Designing a minibinder against the ribonuclease VapC

The target is VapC, a ribonuclease from an unclassified gammaproteobacterium, and the binder has 71 residues. A structure prediction model supplies every structure and outcome here, so nothing has been measured.

Target sequence: MSAGFLLDTCAISEPTRTRPDAAVVAWLDQDHTAKQCYISVITVAEIQQGISRLGDVVRAGKLHTWLNNVMLPKFHGRTLDVDMDTAKLWGDMRGQAMRQGRPLTMVDSLLAATARTHGLTVVTRNVRDFETMGVEVFNPWESPR

Starting binder: KAEILAIEYAPAYFGSGKKREYYVYGIAQVGDRVFYAVRKIDGVDEEKIKELAKEIEEELKEELEKAEKEE

Predicted complex (target, then binder):
């Protein structure tokens, strides 16, 4: 078992959907699971970008209040910055991938580097996006691999 | 044009334990400025939610009045 979980944007955002997947929300809501879940500052940035792109003031306002009054407080102490070890690993991962002609996306590789540095399992709906990045992956929308 | 756009409540997730937390939120706008007010509550208590919604309404009305004077 890893030391915990690192949630990608789709996983942390599931509760904000009109019809959230009940199994995913239930998994996120378990006390023992929630205490083991971390987020990256880059995920916060992605959520803010989504809020700022919305034209509907009410929809943006709902997400704004959720981010600042629910998500960030619940993950206080479990929101990971990009430290030096992570930055070096991230650069190394991307540089090696470039040499192989298979460039990694910036956000996914940063999330994977963060997970590897902290011994965390990436929680995502898009397991294939992380397959070559040397990180354990869990998809709560489906049965465990 | 100052107005309150919504006052709603929603469940909070991420480890609510056996008693689900909720939050009551309001959204208001004047011109290009948007204002928010939020209150949190443990469990579902309709009377408390109504009280919190009223507090939010009052808070937002005060914010809108201030914003209108500044414009």
């Amino acid at each position: 078992m890893s030391a915990g979980f690192l949630l990608d944007t789709c996983a942390i955002s599931e509760p904000t959907r009109t019809r959230p997947d009940a199994a995913v929300v239930a998994w996120l809501d378990q006390d023992h699971t929630a205490k083991q879940c971390y987020i990256s500052v880059i995920t916060v940035a992605e959520i803010q970008q989504g809020i700022s792109r919305l034209g509907d003031v009410v929809r943006a306002g709902k997400l704004h209040t959720w981010l600042n009054n629910v998500m960030l407080p619940k993950f206080h102490g479990r929101t990971l910055d990009v430290d030096m070890d992570t930055a070096k690993l991230w650069g190394d991962m991307r540089g090696q991938a470039m040499r192989q002609g298979r460039p990694l996306t910036m956000v996914d590789s940063l999330l994977a580097a963060t997970a590897r540095t902290h011994g965390l399992t990436v929680v995502t709906r898009n397991v294939r996006d992380f397959e070559t990045m040397g990180v354990e992956v869990f998809n709560p929308w489906e049965s465990p691999r | 044009k100052a107005e309150i756009l919504a006052i709603e409540y929603a469940p909070a997730y991420f480890g609510s334990g056996k008693k689900r937390e909720y939050y009551v939120y309001g959204i208001a706008q004047v011109g290009d400025r948007v204002f928010y007010a939020v209150r949190k509550i443990d469990g579902v208590d309709e009377e408390k939610i109504k009280e919190l919604a009223k507090e939010i309404e009052e808070e937002l009305k005060e914010e809108l009045e201030k914003a209108e004077k500044e414009e």

The site is mostly helical. One part includes the target's Pro15, Val25, Leu28 and Asp29, and another runs from Val57 to Phe75. Each candidate makes changes to the incumbent, the best binder so far, and is compared with it.

1. F14S/R20Q alters a binder loop. Phe14 sits among the target's Ile12, Pro15, Leu28, Trp66, Val70, Lys74 and Phe75, while Arg20 forms a salt bridge with target Asp29. Predicted affinity decreases sharply, and no reliable complex emerges. Losing a large hydrophobic group or a charge pair could each be responsible.

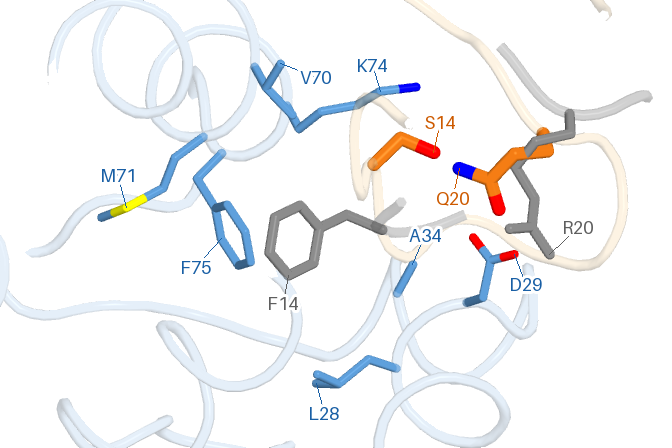
F14S/R20Q overlaid on the incumbent's pose near target Leu28, Asp29 and Phe75, with old side chains gray, new ones orange and target residues blue. Only one of the repeated predictions is pictured each time, with dashes for its possible hydrogen bonds; the description keeps to bonds found in a majority of the models.

2. In Y13F/Y36R, loop residue Tyr13 starts against target Pro15, Val25 and Asp29, and strand residue Tyr36 against Gly61, His64 and Thr65. The candidate is predicted to bind more weakly and is dropped. Phe13 loses Asp29, and Arg36 hydrogen-bonds to His64 but gives up Gly61 and Thr65. A flexible arginine probably covers this helix less well than a ring.

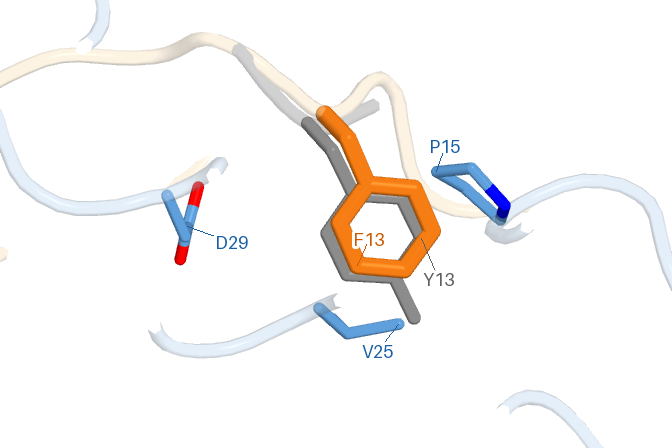
Y13F beside target Pro15, Val25 and Asp29.

3. F14I/V34F replaces the ring in the hydrophobic patch and a strand valine touching target Val57. The pair is predicted to be very harmful, leaving the binder's placement uncertain. Branched isoleucine may fill the patch poorly, or Phe34 may be too bulky.

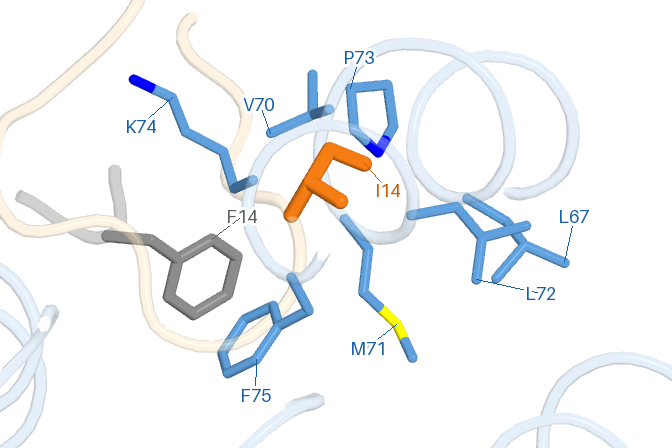
F14I on the incumbent's pose, with target Val70, Met71, Lys74 and Phe75.

4. L5F/F14L/Y25M changes Phe14 and two strand residues: Leu5, against target Val57 and Val58, and Tyr25, against Lys62 and Thr65. Much weaker binding is predicted, with no trustworthy pose. All the replacements are hydrophobic, which suggests that shape matters too.

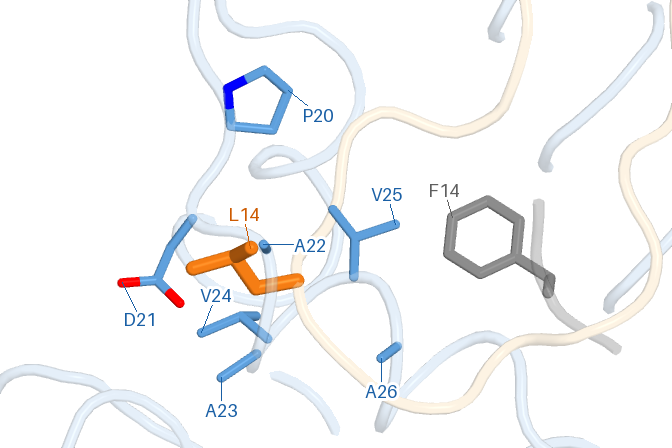
F14L on the incumbent's pose, with target residues Pro20 through Ala26.

5. G17A/I56V involves a loop glycine whose backbone hydrogen-bonds to target Asp31, and a helix isoleucine with no lasting target contact. Predicted affinity increases, making this the incumbent. Ala17 rests against target Asp29 and hydrogen-bonds to it through the backbone, while binder Lys40 now meets Asn69. Alanine may steady the loop, though Val56, still off the interface, could also contribute.

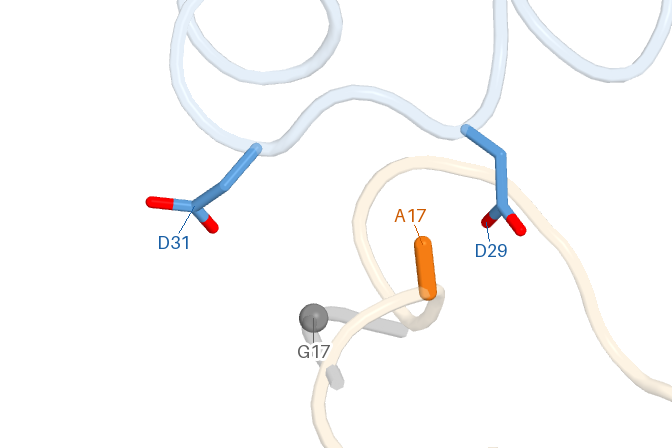
G17A with target Asp29 and Asp31.

6. E21L/Y23F/V38A changes three strand residues. Glu21 pairs with target Lys74, Tyr23 touches Val70, and Val38 lies against Thr65 and Asn69. This candidate is predicted to bind far more weakly and has no dependable pose. A charge, a hydroxyl and some packing bulk disappear together, so their costs cannot be separated.

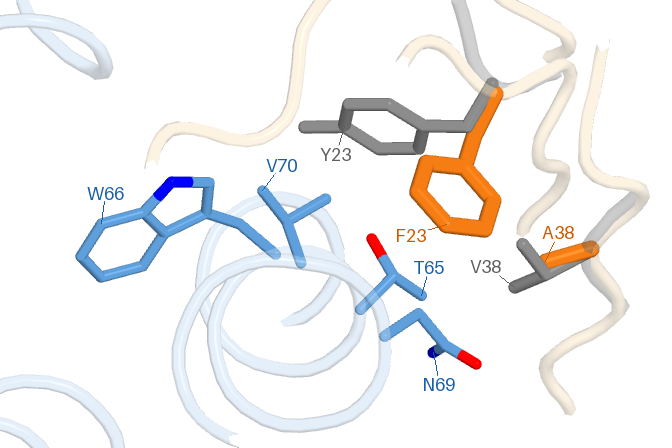
Y23F and V38A on the incumbent's pose, near target Thr65, Trp66, Asn69 and Val70.

7. A12I/F14L/R20F acts on the loop, where Ala12 touches target Val70, Phe14 occupies its patch and Arg20 pairs with Asp29. Predicted affinity falls steeply, and the model cannot place the binder with confidence. As in candidate 1, both the ring at 14 and the salt bridge are removed, a plausible cause.

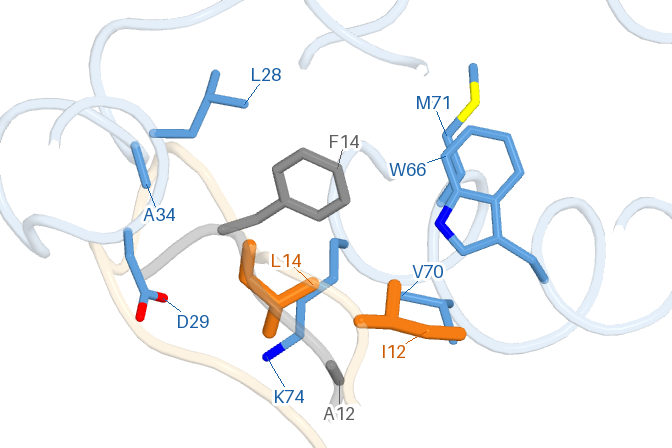
F14L and A12I on the incumbent's pose, near target Leu28, Trp66 and Val70.

8. L5P/A6Q/A17D replaces Leu5, on target Val57 and Val58, its strand neighbor Ala6, which grazes Val58, and Ala17, on Asp29. The set is predicted to be very harmful, and no convincing complex forms. Proline lacks the backbone NH that strands use to pair, and Asp17 may repel the target's aspartates.

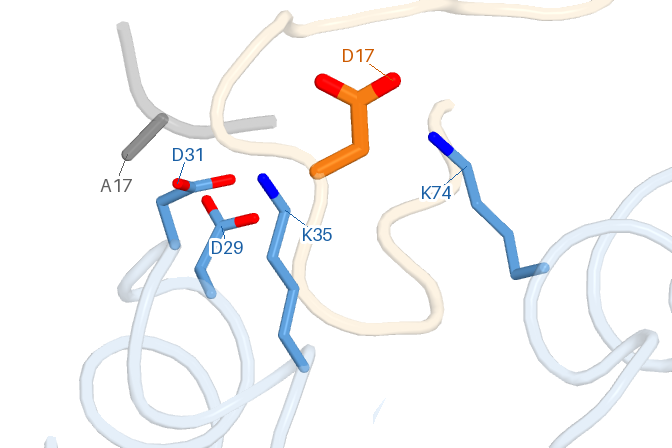
A17D on the incumbent's pose, with target Asp29, Asp31, Lys35 and Lys74.

9. A12I/V44F enlarges Ala12, which touches target Val70, and Val44, in a loop without steady target contact. The design is predicted to bind more tightly and becomes the incumbent. Ile12 still meets Val70, perhaps covering it more fully, while Phe44 makes no steady contact. Neither change is isolated, but A12I alone now seems an unlikely cause of candidate 7's result.

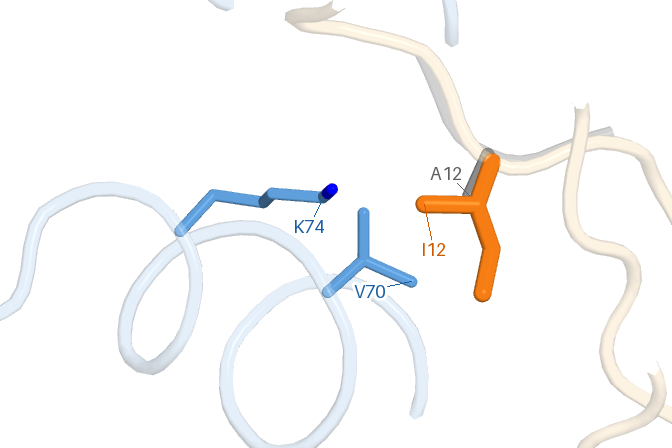
A12I beside target Val70 and Lys74.

10. E8I/F14L/I27Y combines the Phe14 swap with changes at strand residues Glu8, which has no regular target partner, and Ile27, which lies on target Val58 and Gly61. Predicted affinity decreases greatly, with the pose unresolved. Leucine may underfill the patch, and tyrosine may crowd the helix at Gly61.

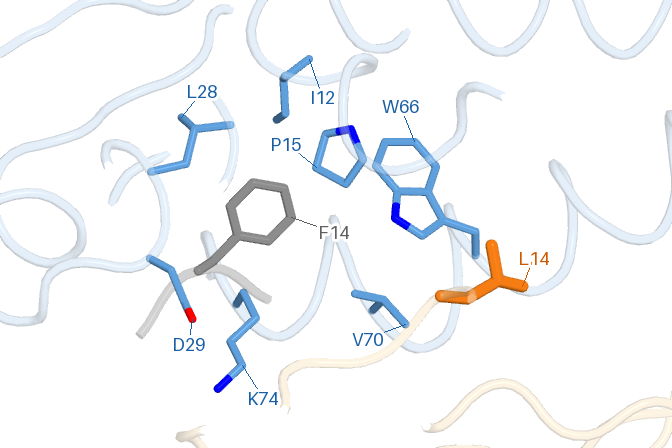
F14L on the incumbent's pose, among target Ile12, Pro15, Leu28 and Trp66.

11. Y13E/Y25M exchanges the tyrosine on target Pro15, Val25 and Asp29, and the one on Lys62 and Thr65. Binding is predicted to be much weaker, and no pose is credible. Glutamate would bring negative charge to nonpolar residues and an aspartate, while methionine lacks a flat packing face.

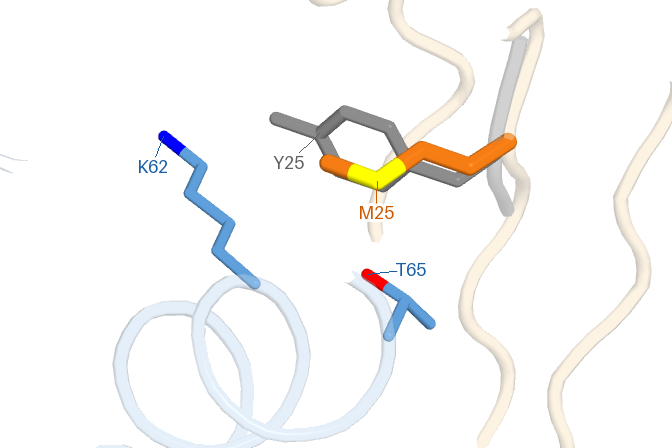
Y25M on the incumbent's pose, with target Lys62 and Thr65.

12. V30F/K69E changes a strand valine and a helix lysine, neither in steady contact with the target. The prediction is that the pair is very harmful, with no well-defined complex. Contacts do not explain this, though phenylalanine might disturb the binder's own fold.

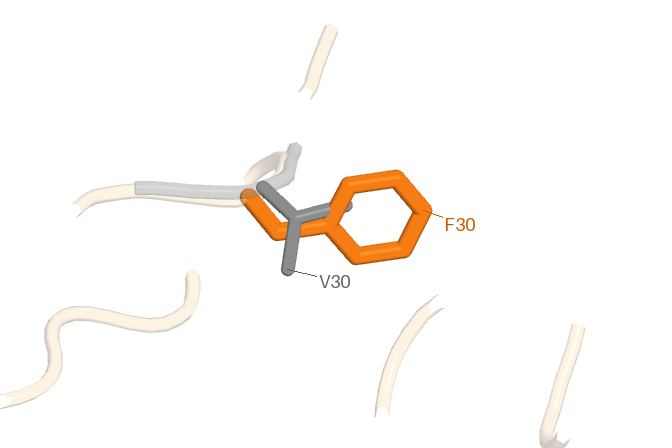
V30F on the incumbent's pose, with no target residue close enough to draw.

13. R20K/Q29K replaces Arg20, paired with target Asp29, and the binder's strand residue Gln29, which touches Val57. Predicted affinity drops heavily. Neither lysine holds a target contact, and the pose shifts: binder Tyr13 leaves Pro15 and Val25, Leu5 leaves Val58, Glu8 reaches Val58, and binder Ile12 meets Lys62 and Thr65. Positive charge alone may not replace arginine's forked hydrogen-bonding group, although Q29K could be responsible.

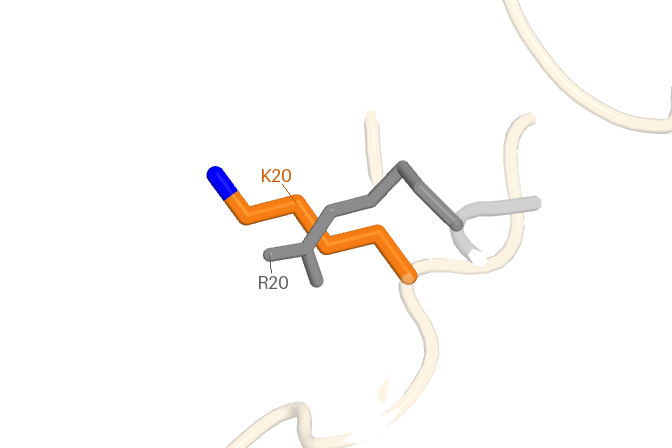
R20K with the old binder overlaid on the new pose and no target residue close enough to draw.

14. Y25M/I27R alters strand neighbors that cover target Lys62 and Thr65, and Val58 and Gly61, respectively. The candidate is predicted to bind far more weakly, without a reliable placement. Arginine probably suits this snug nonpolar spot poorly, especially near the target's Arg59 and Lys62, and losing the tyrosine may add to the cost.

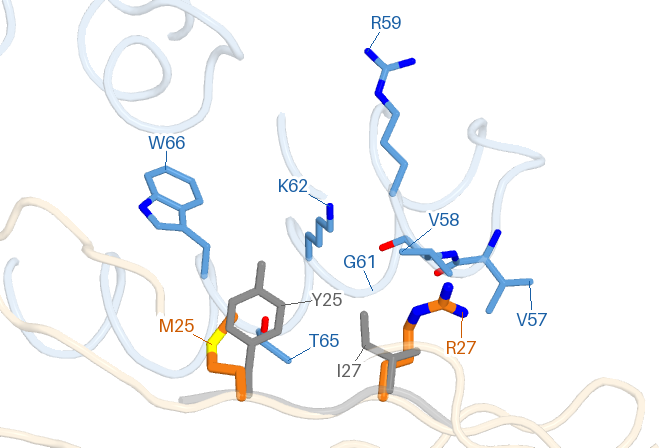
I27R and Y25M on the incumbent's pose, near target Val58, Arg59, Gly61, Lys62 and Thr65.

15. F14L/A17K changes Phe14 in its patch and Ala17, which now only brushes target Asp29. A large decrease in affinity is predicted, and the pose is again uncertain. Lysine might complement the nearby aspartates, but every candidate lacking Phe14 has fared this way, making the missing ring the likelier cause.

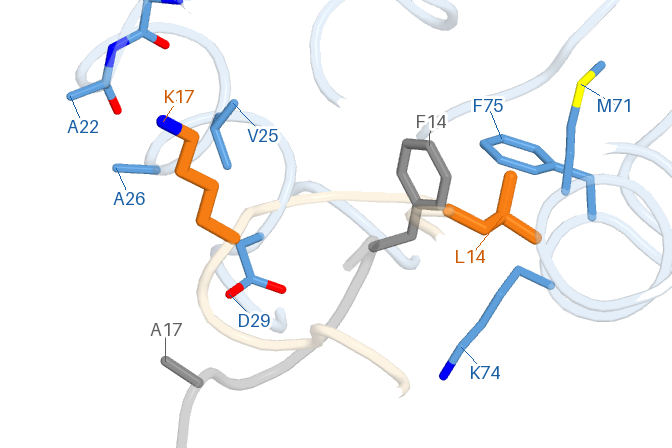
F14L/A17K on the incumbent's pose, near target Val25, Asp29, Met71 and Phe75.

16. E8D/K40I/K54E changes strand residue Lys40, which rests on target Asn69 and hydrogen-bonds to its backbone, plus Glu8 and Lys54, both without steady target contacts. The combination is predicted to be helpful and becomes the incumbent. Ile40 only grazes Asn69, and Asp8 and Glu54 stay off the interface. Binder Ala6 settles on Val58, Tyr13 loses Asp29, and Phe14 trades target Ile12 and Pro15 for Ala34 and Met71. That reseating may help, but the contacts give no clear explanation.

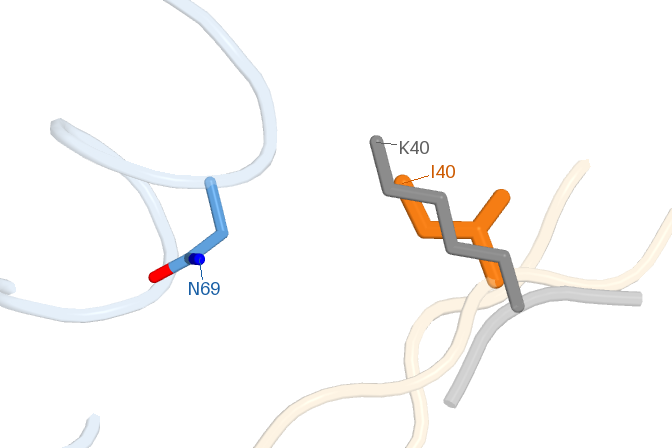
K40I beside target Asn69.

The best design overall is candidate 16, carrying G17A/I56V, A12I/V44F and E8D/K40I/K54E. It is predicted to bind far more tightly than the starting binder, with a confidently modelled interface.

Final binder: KAEILAIDYAPIYFGSAKKREYYVYGIAQVGDRVFYAVRIIDGFDEEKIKELAEEVEEELKEELEKAEKEE

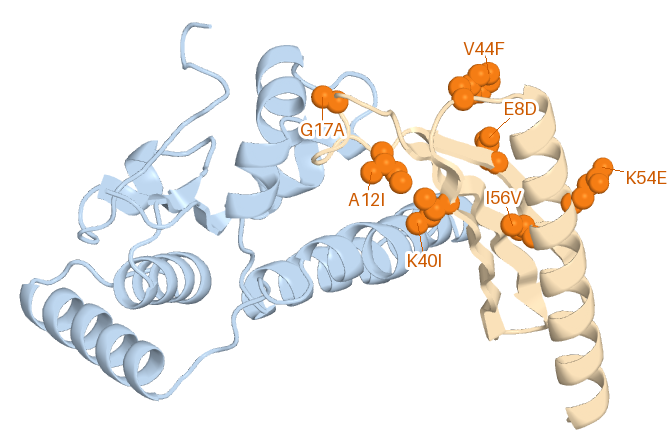
The final complex, with the target pale blue, the binder pale orange and side chains that differ from the start shown as orange spheres.

For this target, the predictions favor a binder loop that combines hydrophobic packing with polar contacts. Keep Phe14 against target Leu28, Ala34, Met71, Lys74 and Phe75, an aromatic ring at 13 on Pro15 and Val25, and a nonpolar residue such as Ile12 on Val70. Target Asp29 is best served by Arg20 and the backbone of binder residues 14 to 17, with a small side chain at 17.

On the binder's strands, the predictions favor Glu21 opposite target Lys74, tyrosines at 23, 25 and 36 along the helix from Gly61 to Val70, and compact nonpolar residues at 5, 6, 27, 34 and 38. They argue against serine or aliphatic replacements for Phe14, acids at 13 or 17, arginine at 27 or 36, proline at 5 and giving up Arg20. Because every change comes with others, these preferences remain inferences, and even positions away from the interface deserve care.